# Designing an antibody Fv against a Liberibacter lysozyme

The target is lysozyme from Candidatus Liberibacter solanacearum: MAITEQQADDLLKRDISKCLSQVFTVSPILIHAGENRISAIGDFVFNLGIGRYRASTLRKCVDAEDWKSASHECKRWVFAGGKKLKGLVARREIEAELLLEN

The starting Fv, with heavy (HC) and light (LC) chains each numbered sequentially: VH: QVQLVQSGAEVKKPGASVKVSCKAFGYTSTFYAMHWVRQAPGQGLEWVGWIFIGNGVTRYAQKFQGRVTMTRDTSISTAYMELSRLRSDDTAVYYCARVVLLSPSYLDSWGQGTMVTVSS VL: DIQMTQSPSSVSASVGDRVTIACQASQYISKYLNWYQQRPGKAPQLLIYKASNLASGVPSRFSGSGSGTDFTLTINSLQPEDFATYYCQQTYKSSSTFGGGTKLEIK

Co-folded model of the target and the binder:
């Protein structure tokens, strides 16, 4: 399949918008959490999918506004295919720090 | 700019219920929260709760738990707050106010307020 | 619940004065503190969000500061239209709370 660069860019923008829509539908509490925490959960969902977020202890912590526990739960999501991946560790650490943003 | 228009003043007897409406003009998205805040005559502001318009999820102040219900009808851009088992100390002006979810700047819109008087 | 304590409850000042209003939270709230102005018979209006950011259209004589538990609203060179009641609001939790208000009276 041959698609233009513009078509590829448009699809990516739609995916980001869909991700944020899913995040706010699942955890409306985030309207009060500030842009850092919104970005952290948005990044998590973009990376790992809304299904995993929805079912997670992370989501429960977010909905309870327990940002310390949310940060700890976020750091647990570092495996792909049964392997702990250094790139996932690095990304989860950034997200976890954003969740602690005061 | 978004304009919030509330339903008119209500006079109620103790034990009754009241349902206040808040219609939003100039905004079509459902990705926002509507807060309700009340103010008894001569008193300060008291937060009642919020509803997320997109899916109807609510949070209420503990004081109102069990007596307040917030709902919305997205087809007419209207949020509702219903307070039951009214008592005289529920006499207040009830405001709706909107928080914009996707913007760091506040579209700080408050409704004009709805006076609810509870008297026997 | 996070209690918000404002002081003073009222203040009388002259045009041109500098007025400072304090707000204290019962627990840590970072910078999640808003200030509102309410003129008699009107709905409140947002002045300051996240402790120190002026809302759109708010004159630069208003400023906010603080973090953690102690916050201050300052009005430099008080004007006659600043006669109003001022409220702080914590937004650290979505179950938000307001301070008791500070009534500013112009001498």
């Amino acid at each position: 399949m041959a698609i233009t660069e513009q078509q590829a860019d448009d699809l990516l923008k739609r995916d980001i918008s869909k991700c944020l829509s899913q995040v706010f539908t699942v955890s409306p509490i985030l309207i009060h959490a500030g842009e850092n925490r919104i970005s952290a959960i948005g990044d998590f969902v973009f990376n790992l999918g809304i299904g995993r977020y929805r079912a997670s202890t992370l989501r429960k912590c977010v909905d309870a506004e327990d940002w310390k526990s949310a940060s700890h739960e976020c750091k647990r999501w570092v495996f792909a295919g049964g392997k702990k991946l250094k790139g996932l560790v690095a990304r989860r650490e950034i997200e976890a720090e954003l969740l602690l943003e005061n | 700019q978004v304009q919030l228009v509330q339903s008119g003043a209500e006079v109620k007897k103790p034990g009754a219920s009241v349902k206040v409406s808040c219609k939003a003009f100039g905004y079509t998205s459902t990705f926002y929260a509507m807060h309700w805040v009340r103010q008894a005559p001569g008193q300060g502001l008291e937060w009642v709760g919020w509803i997320f318009i997109g899916n109807g999820v609510t949070r209420y102040a503990q004081k109102f738990q069990g007596r307040v219900t917030m709902t919305r009808d997205t087809s007419i851009s209207t949020a509702y707050m219903e307070l039951s088992r009214l008592r005289s100390d529920d006499t207040a002006v009830y405001y709706c106010a909107r928080v914009v979810l996707l913007s760091p700047s506040y579209l700080d819109s408050w409704g004009q307020g709805t006076m609810v008087t509870v008297s026997s | 619940d996070i209690q918000m304590t404002q002081s003073p409850s009222s203040v009388s000042a002259s045009v041109g004065d500098r007025v400072t209003i304090a707000c204290q939270a019962s627990q840590y709230i970072s910078k999640y503190l808003n200030w509102y102005q309410q003129r008699p018979g009107k709905a409140p209006q947002l002045l300051i969000y996240k402790a120190s950011n002026l809302a759109s259209g708010v004159p630069s004589r208003f400023s906010g500061s603080g973090s953690g538990t102690d916050f201050t609203l300052t009005i430099n060179s008080l004007q006659p239209e600043d006669f109003a009641t001022y409220y702080c609001q914590q937004t650290y939790k979505s179950s938000s709370t307001f301070g008791g208000g500070t009534k500013l009276e112009i001498k």

All structures and binding outcomes here are computed predictions, and none comes from an experiment.

## The heavy-chain loops and neighbouring LC CDR3

What does HC L101Y, in CDR3, do to the starting design?

The modelled interface improves, and this variant becomes the current lead. HC Leu101 lies against target Phe24 and Ile31, while tyrosine keeps Phe24 and reaches Ile38 in place of Ile31. Its longer, aromatic side chain probably spans this hydrophobic, helical surface better.

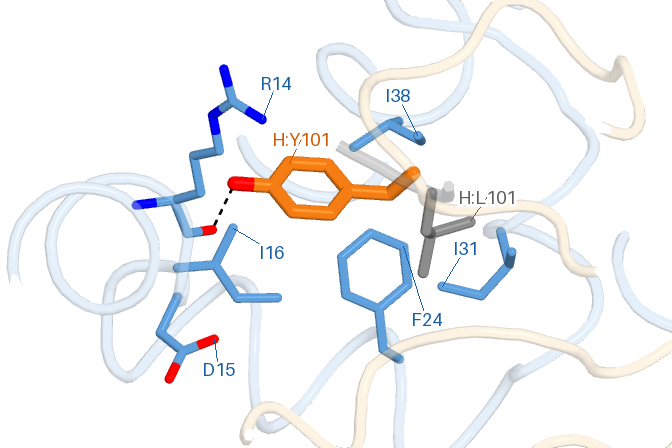
HC L101Y is overlaid near target Phe24, Ile31 and Ile38, with the old side chain gray, the new one orange and target residues blue. Throughout, dashed lines are the polar contacts of just the one model drawn; the discussion ignores those that don't recur across predictions.

How does the current lead respond to HC F31R/W50S, in CDR1 and CDR2?

It is predicted to bind far worse. HC Phe31 rests on target Ser21 and Phe24, and HC Trp50 on target Ile29 and His32, but the variant cannot be placed reliably. Trading two aromatic surfaces for a charge and a small polar group plausibly undermines packing, though neither edit is isolated.

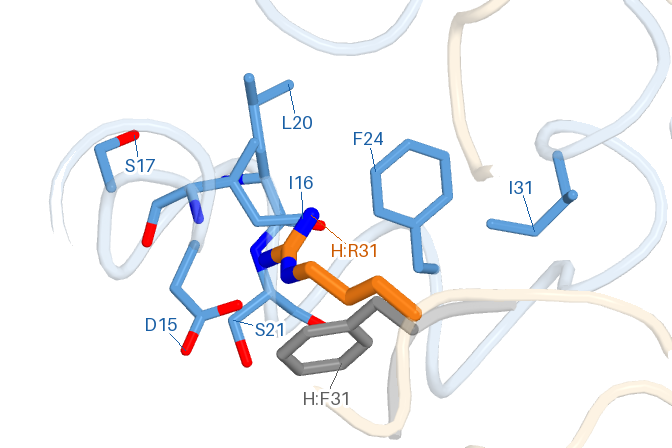
HC F31R is overlaid on the earlier pose near target Leu20, Ser21 and Phe24.

What follows from LC T91A, in CDR3?

Predicted binding is about the same, so the current lead stays. The pose shifts, but neither threonine nor alanine keeps a contact with the target, which suggests that the hydroxyl contributes little.

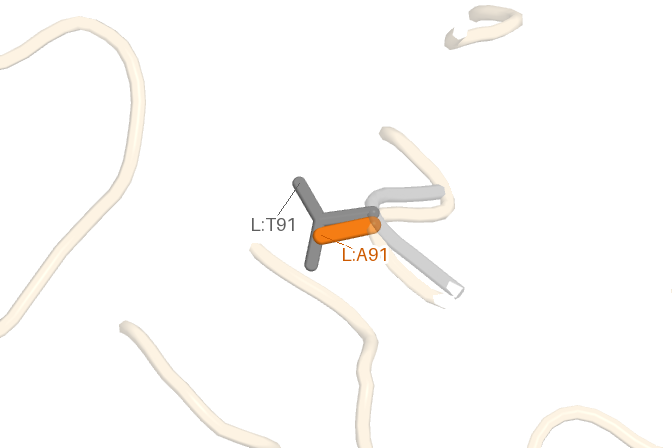
LC T91A is shown with no target residue close enough to draw.

How does HC Y101M compare?

The modelled interface deteriorates, and tyrosine is retained. Methionine touches target Phe24 and Ile31, as leucine did, and gives up tyrosine's contact with Ile38. Hydrophobic character alone seems insufficient here, so shape and reach probably matter too.

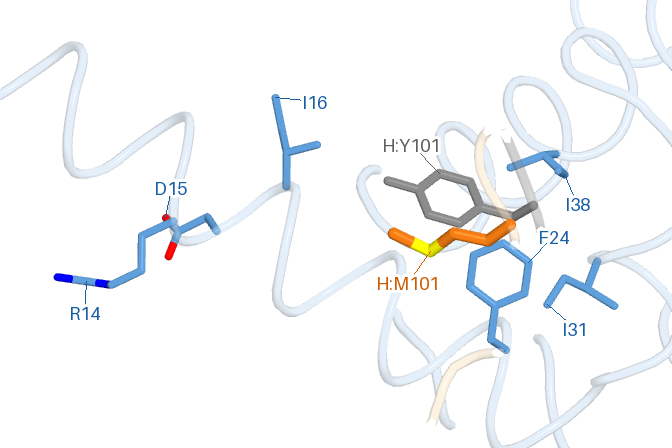
HC Y101M is shown with target Phe24, Ile31 and Ile38.

What happens with HC R59H/Y101W, in CDR2 and CDR3?

By the model, this variant is far less likely to bind. In the current lead, HC Arg59 hydrogen-bonds to the backbone of target Asp63, and HC Tyr101 meets target Phe24 and Ile38. No dependable pose emerges after the edits. Histidine may be too short or tryptophan too bulky, and the pair cannot tell us which.

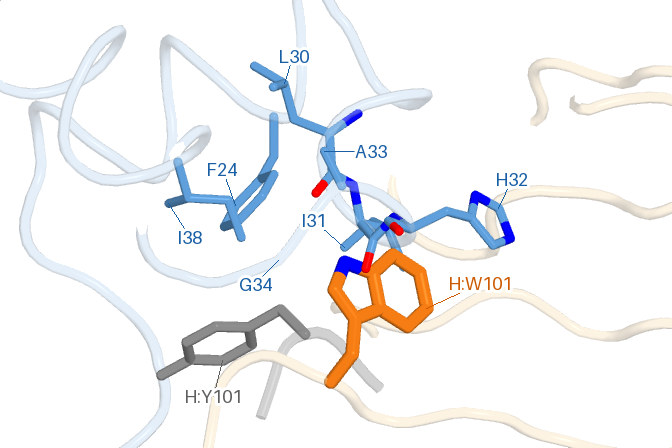
HC Y101W is overlaid on the earlier pose near target Phe24, Ile31 and Ile38.

## LC CDR3 and the target's Glu65 loop

What is the effect of LC K93R/S94L?

Predicted binding falls sharply, leaving the variant's placement uncertain. LC Lys93 lies along target Glu65 and hydrogen-bonds to its backbone. LC Ser94 touches target His32 and bonds to Glu65 through both backbone and side chain. Arginine preserves the charge, whereas leucine removes a hydroxyl and adds bulk. S94L is therefore the likelier cause on chemical grounds, though it is not tested alone.

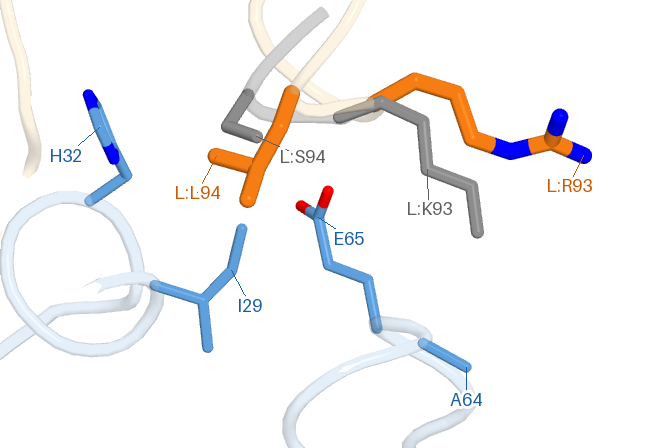
LC K93R/S94L is overlaid on the earlier pose near target Ile29, His32, Ala64 and Glu65.

## Around the target's helical face

What comes of HC V100T, in CDR3?

The variant is predicted to bind better and becomes the current lead, carrying L101Y with it. Both valine and threonine only graze target Ile31, although the pose shifts. Threonine keeps valine's branched shape while replacing a methyl with a hydroxyl, but the contacts do not explain the gain.

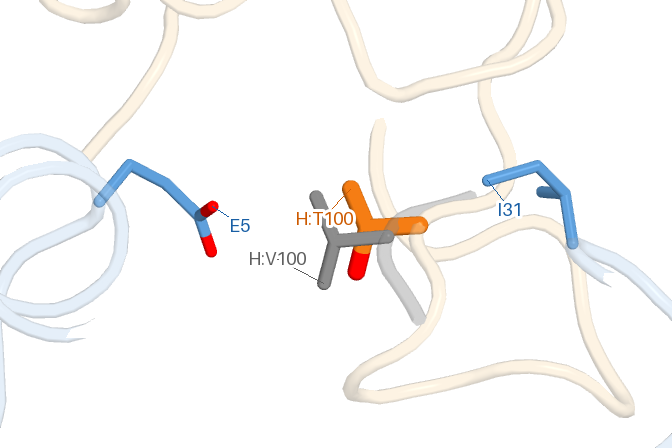
HC V100T is shown with target Glu5 and Ile31.

How does HC S29Y/P104S, in CDR1 and CDR3, fare?

The modelled interface deteriorates, and neither edit is kept. HC Ser29 has no lasting contact, while tyrosine reaches target Lys13. HC Pro104 rests on target Gly34, while serine bonds to that residue's backbone and touches target His32. These added contacts do not account for the decline. One possibility is that proline's rigidity helps hold the loop in shape.

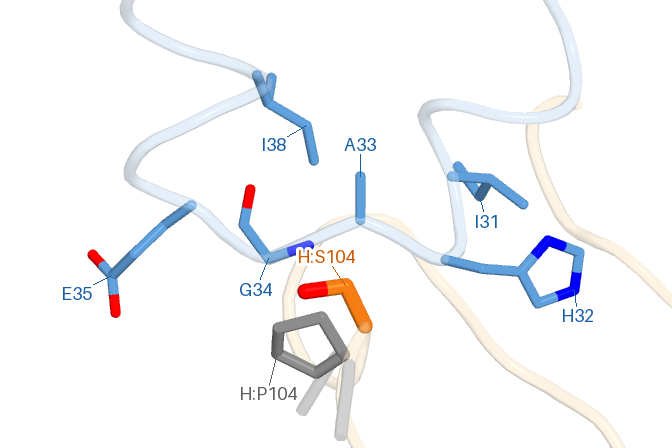
HC P104S is shown with target His32, Ala33 and Gly34.

What does HC F31L/V57T, in CDR1 and CDR2, bring?

The model finds this variant more likely to bind, and both edits join the current lead. HC Leu31 meets target Ser21 and Phe24 as phenylalanine did, and HC Thr57 keeps valine's contact with target Pro28. Leucine may fit more easily, or threonine may suit a partly exposed site. The unchanged partners offer no explanation, and neither edit can be credited alone.

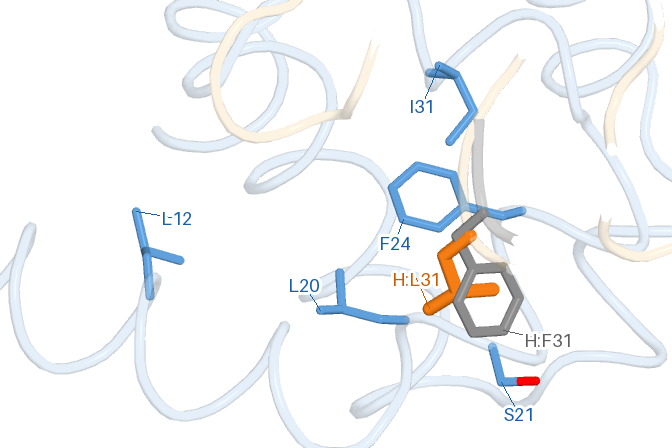
HC F31L is shown with target Leu20, Ser21 and Phe24.

Does HC L102S, in CDR3, alter the prediction?

It makes no appreciable difference and is not adopted. HC Leu102 touches target Phe24 in the starting design, but has no stable contact in the current lead, and serine has none either. There seems to be little hydrophobic packing left to lose.

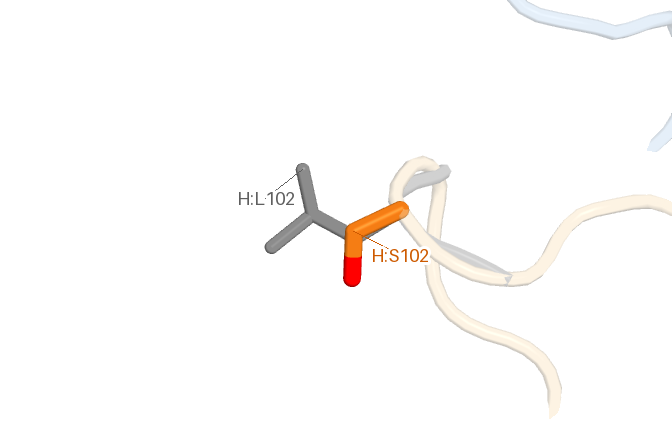
HC L102S is shown with no target residue within drawing range.

And HC L107F, further along that loop?

Modelled binding holds roughly level, so the current lead stands. Neither leucine nor the larger phenylalanine engages the target consistently. HC Tyr101 gains a contact with target Ile31, without evident benefit.

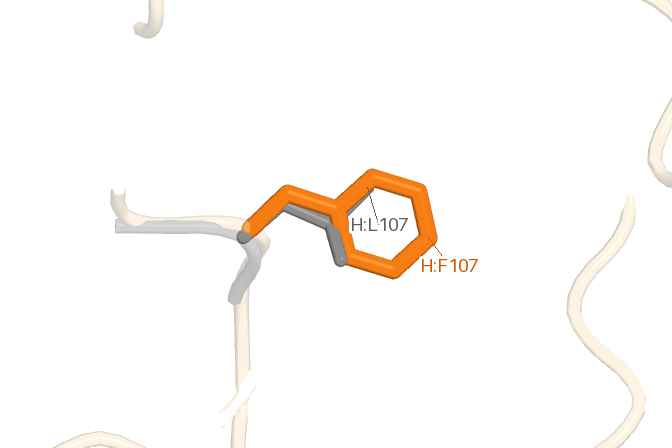
HC L107F is shown with no target residue near enough to include.

## HC CDR2 and the CDR3 loops of both chains

What results from HC F52M/LC Y92K?

The modelled interface deteriorates greatly. HC Met52 touches the same target residues as phenylalanine, namely Phe24, Pro28 and Ile31, and LC position 92 only brushes target Glu65 before and after. The contacts thus leave the loss unexplained. A flat ring at HC 52 may fill the patch better than a flexible chain, or LC Tyr92 may support its own loop.

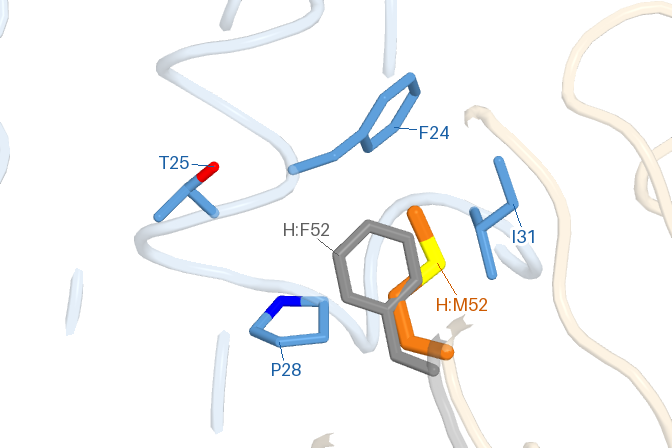
HC F52M is shown with target Phe24, Thr25, Pro28 and Ile31.

Where does HC R59Y/P104L stand against the current lead?

It is predicted to bind worse. Tyrosine exchanges HC Arg59's bond to the target's Asp63 backbone for contact with target Ile29. Leucine loses HC Pro104's contacts with target His32 and Gly34, and a hydrogen bond from LC Ser94 to target Glu65 also disappears. The new packing apparently fails to repay these losses, though each edit's share is unknown.

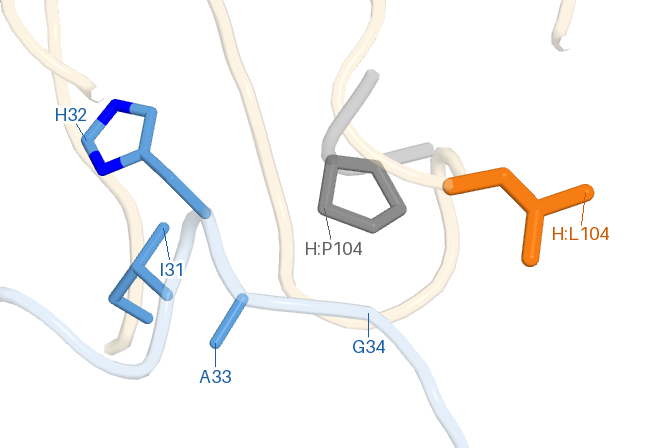
HC P104L is shown with target Ile31, His32, Ala33 and Gly34.

What about HC T100K?

Binding becomes less likely, by the model, so threonine stays. Lysine loses the glancing contact with target Ile31, and HC Pro104 comes away from target His32 and Gly34. A long, charged side chain may disturb a loop arrangement that compact valine and threonine allow.

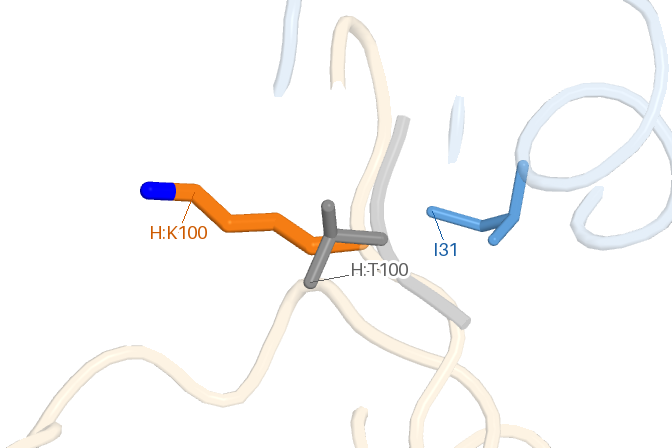
HC T100K is shown with target Ile31.

How does LC T91A behave in the current lead, which now includes HC F31L/V57T/V100T?

The prediction again hardly moves, and the edit is left out. Neither side chain has a persistent target contact, consistent with a position that tolerates this small trim.

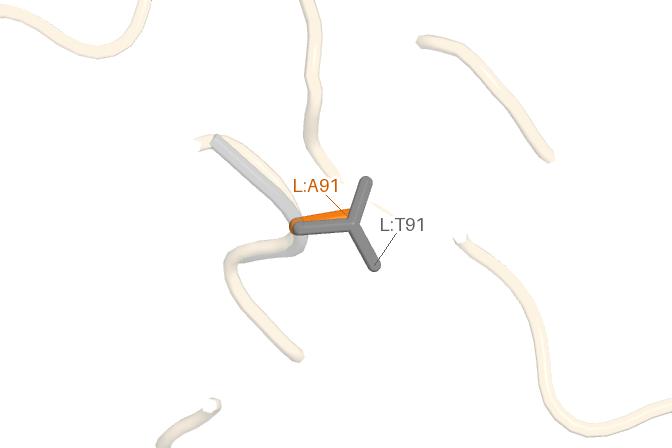
LC T91A is shown without target residues, as none is close enough.

## The whole interface

The best design overall carries HC F31L/V57T/V100T/L101Y with an unchanged LC, and is predicted to bind far better than the start, in a confidently modelled pose: VH: QVQLVQSGAEVKKPGASVKVSCKAFGYTSTLYAMHWVRQAPGQGLEWVGWIFIGNGTTRYAQKFQGRVTMTRDTSISTAYMELSRLRSDDTAVYYCARVTYLSPSYLDSWGQGTMVTVSS VL: DIQMTQSPSSVSASVGDRVTIACQASQYISKYLNWYQQRPGKAPQLLIYKASNLASGVPSRFSGSGSGTDFTLTINSLQPEDFATYYCQQTYKSSSTFGGGTKLEIK

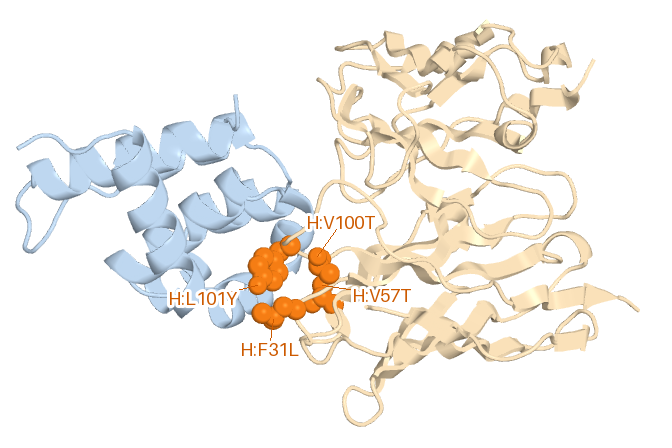
The final complex shows the target in pale blue, the binder in pale orange and the side chains of HC F31L/V57T/V100T/L101Y as orange spheres.

The predictions favor hydrophobic and aromatic cover for the target's helical face. HC Leu31, Phe52 and Tyr101 gather around target Phe24, with Tyr101 now touching target Leu20 rather than Ile38. HC Trp50 covers target Pro28, Ile29 and His32, and HC Thr57 also meets Pro28. Within HC CDR3, Val99 and Pro104 rest against target His32, and compact threonine is the preferred residue of those tried at position 100.

They also favor keeping the hydrogen-bonding side chains around that patch. HC His35 pairs with target His32, HC Asn55 and Arg59 with the backbones of target Thr25 and Asp63 respectively, and LC Lys93 and Ser94 with target Glu65.

By the model, the clearest things to avoid are methionine at HC 101 and lysine at HC 100. Paired edits also caution against losing the rings of HC Trp50, HC Phe52 or LC Tyr92, replacing HC Arg59 or Pro104, and enlarging LC Ser94, although none of these is isolated. Added contacts alone do not ensure better predicted binding.